Minibinder design against ribonuclease P protein component 2

The starting design is a 63-residue minibinder that lays two helices, joined by a loop, against ribonuclease P protein component 2 from a Thermoprotei archaeon.

Target sequence: MKRIRWRYMVFEIISQEELDIDKNALSEALVRSIKELWGLRGLMETSARLVYYDKMMKRGLIRCKHRYLHIVRSSLASIRELDGVKVIIRVIKVTGTRKRALELLRSYSEVA

Starting design: QNLEALKELLPFLKEKFDILRDIYSKKSGGVGMSREAYREIRRDIEFNIQFIEKMIAEAEAEQ

Computed backbone of the complex, before any changes:
Amino acid sequence: MKRIRWRYMVFEIISQEELDIDKNALSEALVRSIKELWGLRGLMETSARLVYYDKMMKRGLIRCKHRYLHIVRSSLASIRELDGVKVIIRVIKVTGTRKRALELLRSYSEVA
Amino acid sequence: QNLEALKELLPFLKEKFDILRDIYSKKSGGVGMSREAYREIRRDIEFNIQFIEKMIAEAEAEQ
């Protein structure tokens, strides 16, 4: 069986207004966005998953199969608002491993 | 894929440039955005527009 090649998107949620959103709500928004643009097959094929989210930083990690990176990134871009608040979801970096993604996420948290 | 949804997404992605500009231009009320971050986010929006346009074109060519 071929080894699955993963990609990890380190992201940040940017908004003008205060945003209080938890991991479950963000995950549901991600799933809904992929389904609306790419259908249930797209959702299944991407294997997209919110694997880490820090509510205070508004930063986290999304994993997907490497072939579907652009489908997932465009789905993130399609998210207009969360909890009625207009947002831009910034993809800061894309890595091949969770370990490196977590290191980058923590580095941005301490430096930015 | 949902061609109609993809087409409806394009004007919204273009609206994001205005939202980003408003965030970048503000000097008070929160964490400021560096010029480098602004350029990176703008480039990402441009890339997503190009990708969506490509997908629309490919879907229309199949019809």

All structures and binding effects here are computed estimates, still awaiting experimental confirmation.

The binder's first helix runs from the target's Leu37 and Trp38, past Ala77 and Arg80, to the strand residues Ile88 and Ile14. Its contacts are largely hydrophobic, though binder Lys16 hydrogen-bonds to the target backbone. On the second helix, Glu40 and Asp44 form salt bridges with target Arg90 and Arg73, while Phe47, Phe51, Ile52 and Met55 cover the surface around target Trp38, His70 and Ser74. Mutations are always in the binder, and each candidate is made from and compared with the template, the best design so far.

Candidate 1. Per the model, A5K+F12N+I23L moves binding neither up nor down appreciably. On the first helix, Lys5 forms a salt bridge with target Glu36, which alanine only grazed. Asn12 keeps phenylalanine's contact with target Arg80 and adds a hydrogen bond, and Leu23 extends its packing to target Ser15 and Ile88. The added contacts bring no net gain, and the starting design remains the template.

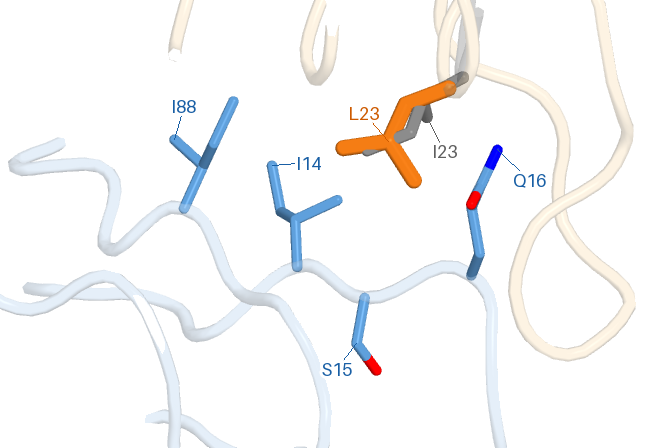
I23L beside target Ile14, Ser15, Gln16 and Ile88, with the old side chain in gray, the new one in orange and target residues in blue. Here and below, any dashes link polar atoms that lie close in one sampled model; the discussion ignores those that don't recur across predictions.

Candidate 2. With L6F+D44R+F47P, the binder is predicted to grip far more loosely, and it cannot be placed reliably. Previously Leu6 lay against target Leu37 and Trp38, Asp44 paired with target Arg73, and Phe47 met target His70. An arginine facing Arg73 could repel it, and proline could distort the second helix, but the mutations' effects cannot be separated.

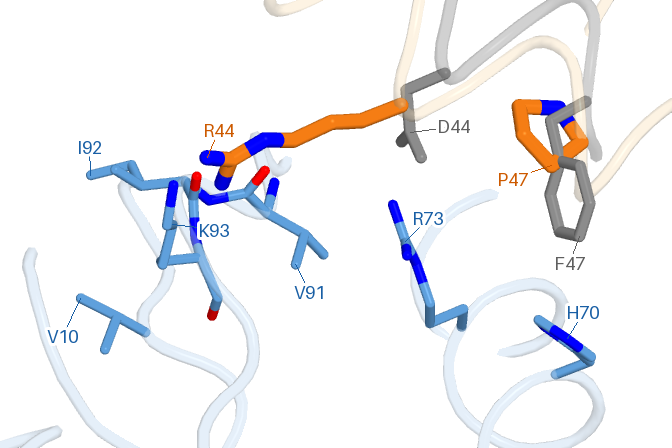
D44R and F47P laid onto the earlier design's pose, near target His70, Arg73, Val91 and Ile92.

Candidate 3. A5P+L6E+E8M is predicted to be strongly affinity-lowering, again with no dependable binding pose. Glu8 had no lasting target contact to lose. Likelier causes are a proline within the first helix and a charge replacing Leu6 against the target's hydrophobic Leu37 and Trp38.

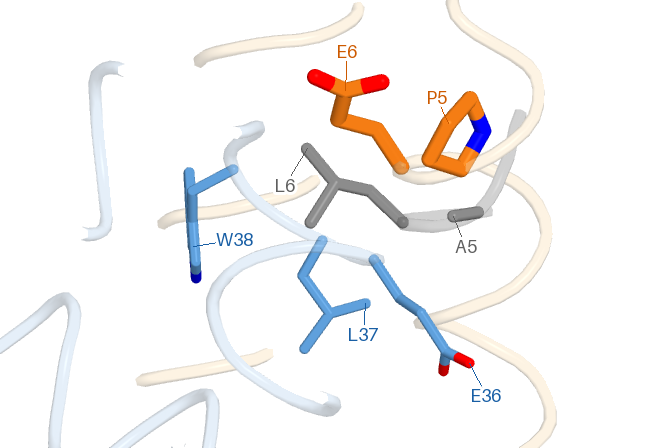
L6E and A5P near target Glu36, Leu37 and Trp38.

Candidate 4. After G30L, modelled binding stays about level. This position lies in the binder's connecting loop, where neither glycine nor leucine makes steady contact with the target. The added hydrophobic side chain apparently has nothing to bury itself against, and it is not kept.

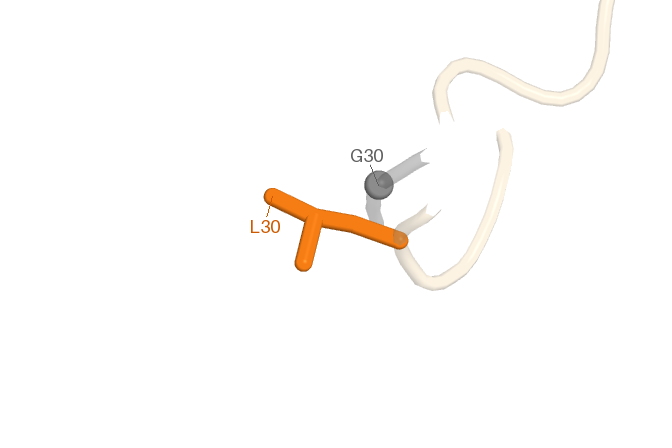
G30L, with no target residue close enough to be drawn.

Candidate 5. Once I23L is made alone, the binder is expected to hold about as tightly as the template. Leucine retains isoleucine's contacts with target Ile14 and Gln16 and also reaches Ile88, while binder Lys16 loses its hydrogen bond to the backbone of target Ile79. The two isomers seem interchangeable here, and the template stands.

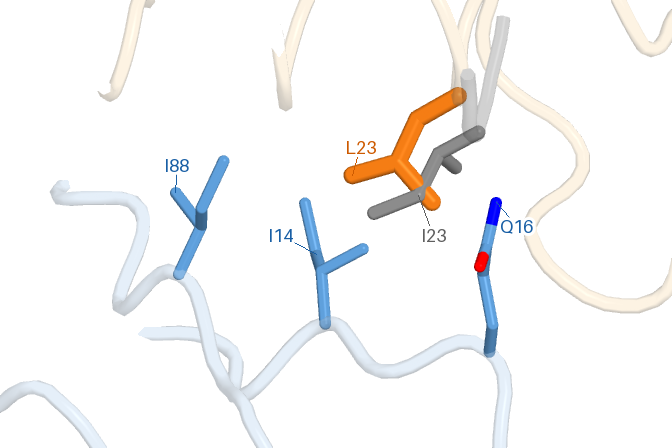
I23L beside target Ile14, Gln16 and Ile88.

Candidate 6. A5G comes out as affinity-lowering in the prediction. Alanine brushed target Glu36 and Leu37; glycine brushes only Leu37, and neighboring binder Leu6 stops packing against that residue. Glycine's flexibility may loosen the start of the first helix.

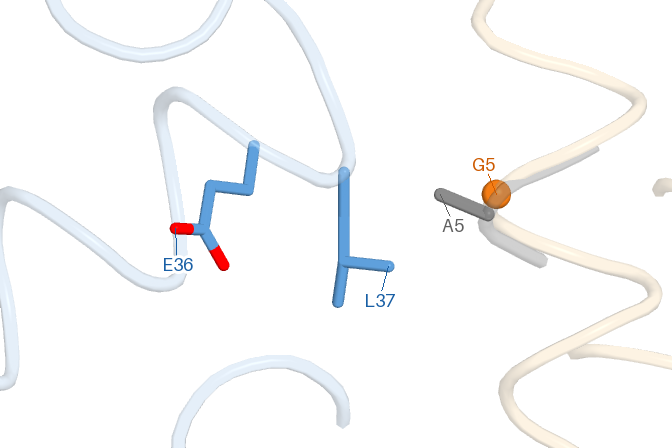
A5G near target Glu36 and Leu37.

Candidate 7. Per the model, Q1N+D22Y+I23L sends binding sharply downward. Asn1 rests on target Trp38 as glutamine did, Tyr22 packs against target Gln16 where aspartate hardly reached, and Leu23 trades target Ile14 for Ile88. Binder Ala5 also settles against target Leu37. These contacts do not explain the drop, though I23L alone was neutral, which points toward the other mutations or the combination.

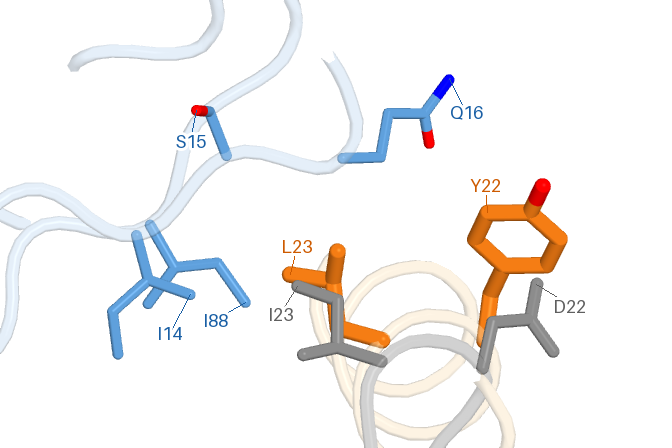
I23L and D22Y near target Ile14, Ser15, Gln16 and Ile88.

Candidate 8. With F12N+I19A+I23L, the binder is predicted to grip more tightly. Asn12 again hydrogen-bonds to target Arg80, a partner well suited to its amide oxygen. Ala19 largely withdraws from target Ile88, while Leu23, a helical turn away, moves onto it and off Ile14. A smaller residue at 19 may let the helix sit more comfortably over the strand, but no candidate isolates that change. All three mutations enter the template.

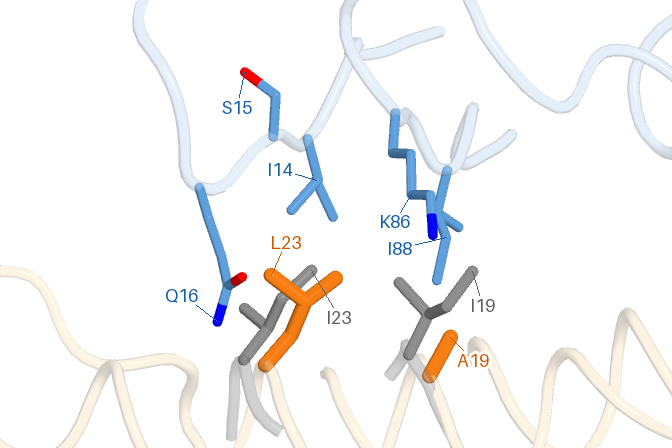
I23L and I19A near target Ile14, Gln16, Lys86 and Ile88.

Candidate 9. A37I+F47E+N48L registers as strongly affinity-lowering in the model. On the second helix, Ile37 packs against target Arg90, which alanine scarcely touched. Glu47 gives up phenylalanine's contact with target His70, and Leu48 meets target Arg73 and Ser74 instead of Ala77. Binder Lys16 gains packing on target Ala77, while binder Phe51 leaves Ser74. Losing the aromatic cover over His70 is one plausible cause.

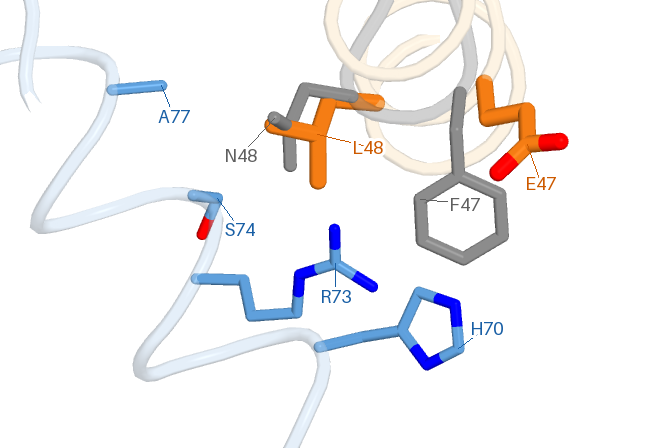
N48L and F47E near target His70, Arg73, Ser74 and Ala77.

Candidate 10. Predicted binding falls steeply after Q1I+N12D+K27Q, and no trustworthy pose emerges. In the template, Gln1 packs on target Trp38 and shares a backbone hydrogen bond with it, Asn12 bonds to target Arg80, and Lys27 has no steady partner. Aspartate would seem a natural match for arginine, so the known contacts offer no clear explanation.

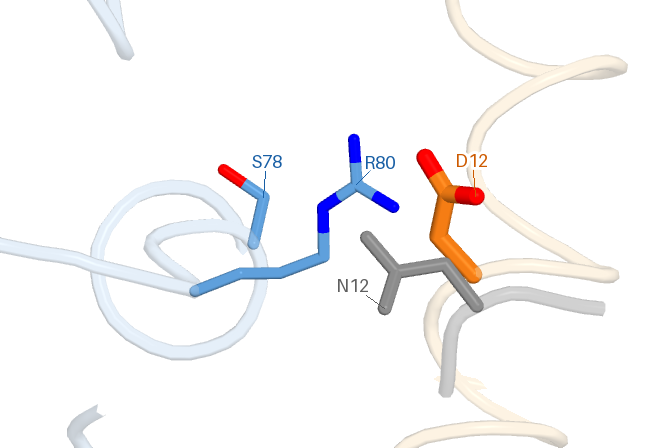
N12D near target Ser78 and Arg80.

Candidate 11. Once N2Y+K27N+A37E is made, the expected grip is far looser and the binder's placement uncertain. Asn2 had a backbone hydrogen bond with target Leu37, Lys27 was free of the target, and Ala37 just reached target Arg90. A bulky tyrosine might disturb the helix start. Whatever attraction Glu37 offers to Arg90, it does not rescue this combination.

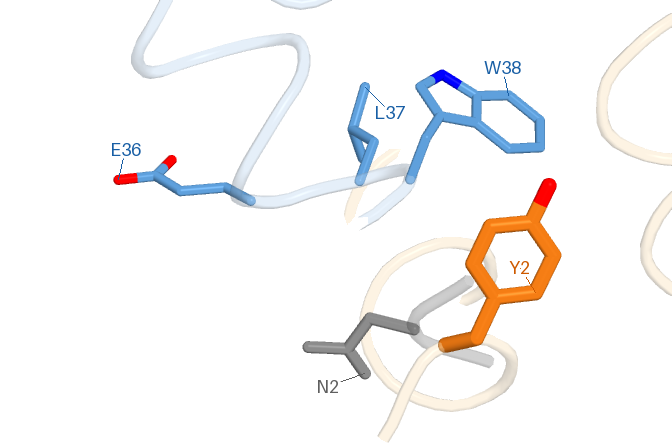
N2Y laid onto the earlier design's pose, near target Glu36, Leu37 and Trp38.

Candidate 12. K16N is computed to be strongly affinity-lowering. Lysine hydrogen-bonded to the backbone of target Ala77 and Ile79. Asparagine keeps the Ala77 bond and packs on Arg80, and binder Ala5 gains contact with target Leu37, but the Ile79 bond is gone. As this template sits, the shorter side chain apparently cannot span the end of the target helix and the following loop.

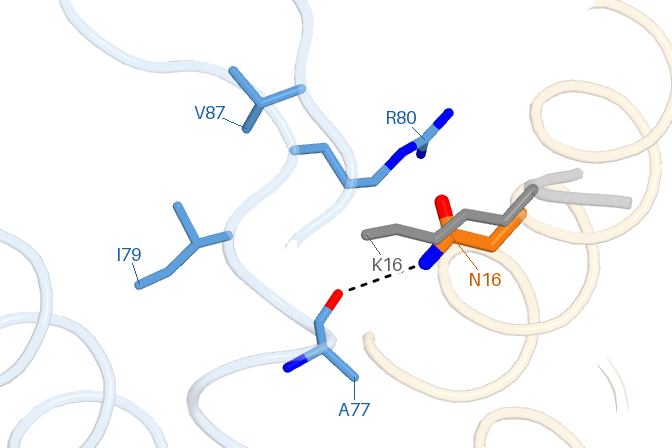
K16N beside target Ala77, Ile79, Arg80 and Val87.

Candidate 13. Per the model, binding drops heavily with N12I+L20F+I52Q, leaving no reliable pose. Isoleucine cannot reproduce Asn12's side-chain hydrogen bond to target Arg80. Phenylalanine adds bulk where Leu20 met target Ile88, and glutamine puts a polar group where Ile52 lay against target Trp38 and Ser74. Any of these could contribute.

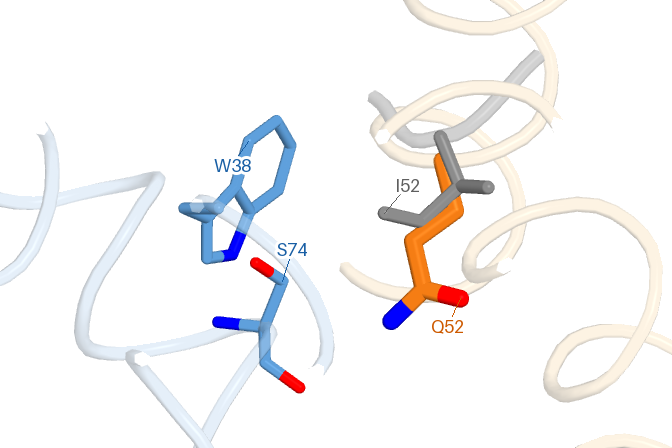
I52Q laid onto the earlier design's pose, near target Trp38 and Ser74.

Candidate 14. With A5K alone, the binder is predicted to hold more loosely than the template. Like alanine, the lysine only skims target Glu36 and Leu37, and the salt bridge of candidate 1 does not appear. A nearby opposite charge evidently does not guarantee pairing, though the contacts leave the decline itself unexplained.

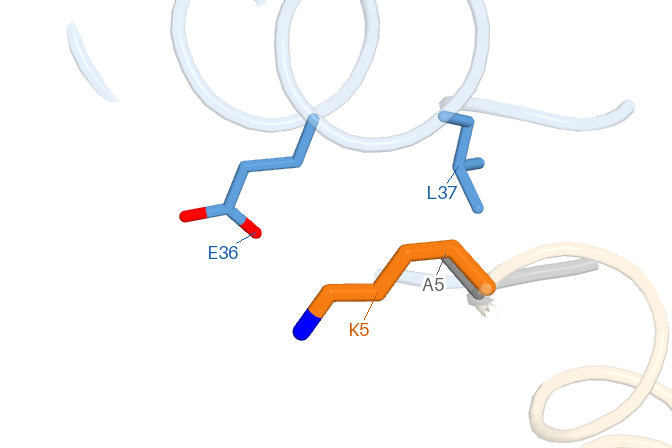
A5K near target Glu36 and Leu37.

Candidate 15. A5K+L9G+A37V is predicted to be affinity-enhancing. Lys5 now packs against target Glu36 and Leu37, while Gly9 surrenders most of leucine's contact with target Leu37 and Ser78. Val37 packs on target Arg90, and binder Ile41 gains target Ile88. Binder Gln1 loses its packing on Trp38, Asn2 its bond to Leu37, and Phe51 its contact with Ser74. These scattered changes suggest the binder reseats, perhaps because position 9 shrinks. Since A5K alone was unfavorable, the gain appears to need one or both of its companions. All three carry forward.

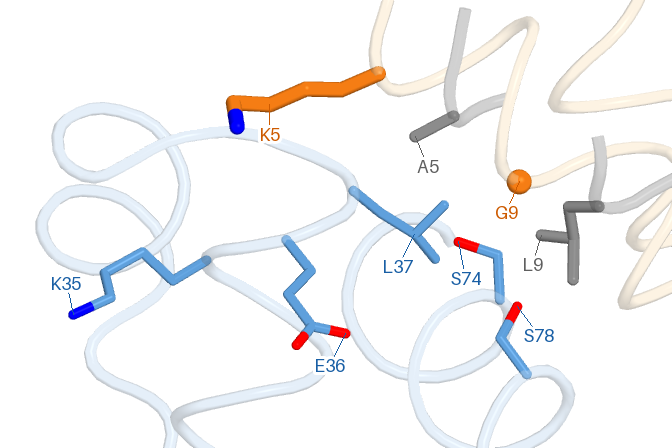
A5K and L9G near target Lys35, Glu36, Leu37, Ser74 and Ser78.

Candidate 16. When K16N is made on this template, modelled binding moves upward. Here the lysine had been bonding to the backbone of target Ile79 and Val87. Asparagine bonds to Ala77 and Ile79 and packs against Arg80 and Ile88. Binder Asn12 and Leu13 gain contact with target Ser78, and Lys5 with target Gly39, although Leu23 and Ile41 ease off Ile88. The reversal from candidate 12 suggests that the intervening mutations bring the Ile79 backbone within reach of a short amide. K16N joins the template.

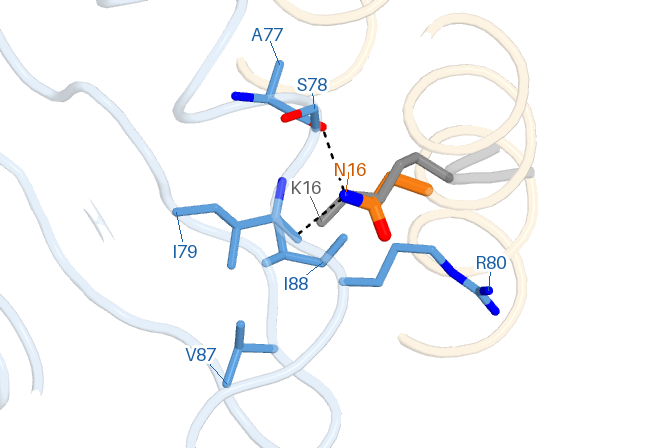
K16N beside target Ala77, Ser78, Ile79, Arg80, Val87 and Ile88.

Candidate 17. Once L20G+I41F+I49M is made, the predicted grip is much looser. Gly20 nearly loses leucine's contact with target Ile88, Phe41 turns from target Arg90 to Ile88, and position 49 stays clear of the target. Binder Leu23 regains Ile88, but Lys5, Asn12 and Asn16 shed their recently gained packing on target Gly39, Ser78 and Ile88, respectively. Redistributing bulk over the strand seems to unsettle the first helix.

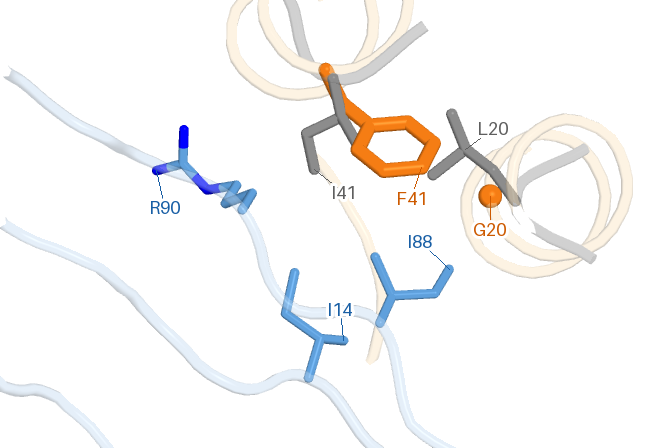
I41F and L20G near target Ile14, Ile88 and Arg90.

Candidate 18. L13Y+L23Y+D44E is modelled as strongly affinity-lowering, with no convincing pose. Leu13 had fitted against the target's small Ala77 and Ser78, where tyrosine may not have room. Leu23 lightly touched target Ile14, Gln16 and Ile88. Glu44 retains the charge that paired with target Arg73 but lengthens its reach. Every side chain grows, so crowding is a reasonable guess.

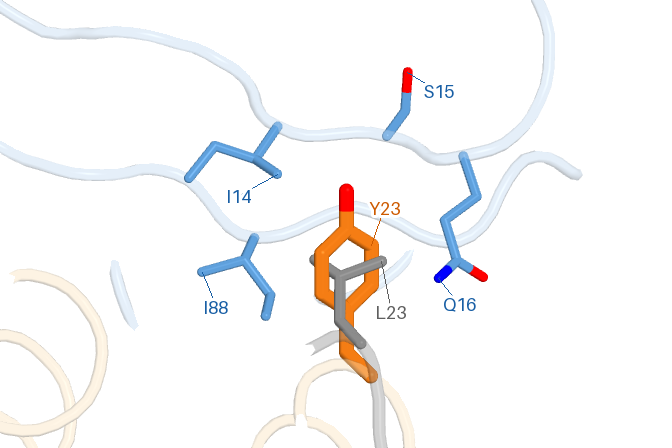
L23Y near target Ile14, Ser15, Gln16 and Ile88.

Candidate 19. Per the model, I52V leaves binding about where it was. Isoleucine packed against target Leu37 and Ser74, whereas valine only grazes these and Trp38; binder Asn48 meanwhile gains contact with target Arg73. The position appears to tolerate a slightly smaller hydrophobic residue, and the template is unchanged.

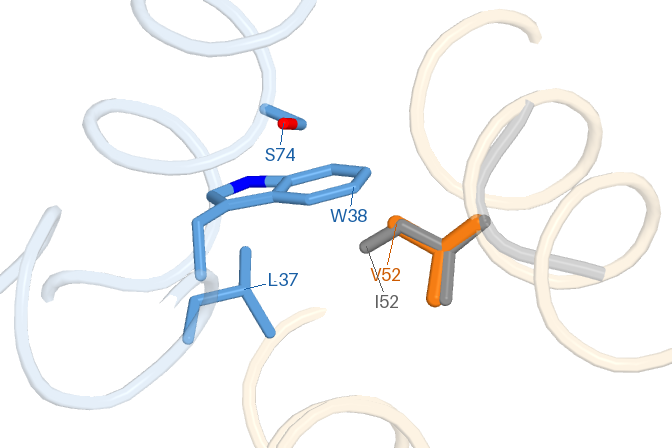
I52V near target Leu37, Trp38 and Ser74.

The best design overall is candidate 16, carrying A5K+L9G+F12N+K16N+I19A+I23L+A37V. It is predicted to bind far better than the starting design, and its interface is modelled with confidence.

Final design: QNLEKLKEGLPNLKENFDALRDLYSKKSGGVGMSREVYREIRRDIEFNIQFIEKMIAEAEAEQ

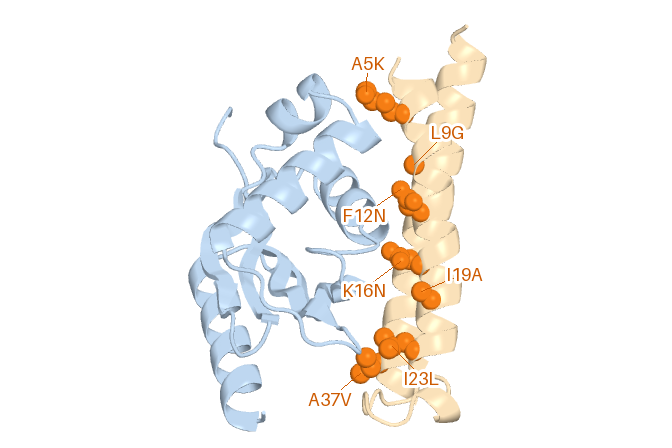
The whole final complex, with the target pale blue, the binder pale orange and the side chains that differ from the start as orange spheres.

The predictions favor a binder that covers the target's hydrophobic patches without crowding them. Around target Leu37, Trp38, His70 and Ile71, the final design uses Leu6, the aromatic Phe47 and Phe51, Met55, and Ile52, for which valine serves about as well. Binder Leu13 sits on target Ala77 and Ser78, Leu20 on Ile88, and Met33 on Ile14. Small residues at binder positions 9 and 19 belong to favored combinations, although neither is tested alone.

The target's arginines are met by acidic partners: binder Glu40 for Arg90, Asp44 for Arg73 and, in the final pose, Glu15 for Arg80. Binder Val37 and Ile41 also pack along Arg90, and Asn12 along Arg80. Exposed target backbone takes hydrogen bonds from binder Asn48 at Ser74 and from position 16 at Ala77 and Ile79. Asparagine is preferred at 16 only once A5K+L9G+A37V is present, so the best side-chain length seems to depend on how the helix sits.

The predictions argue against glycine at position 5 and against making A5K or K16N without their supporting mutations. With less certainty, because these changes come in groups, they disfavor helical prolines, a positive charge facing target Arg73, charged or polar replacements at 6, 47 and 52, larger aromatics at 13, 20, 23 and 41, and stripping the side chain from 20.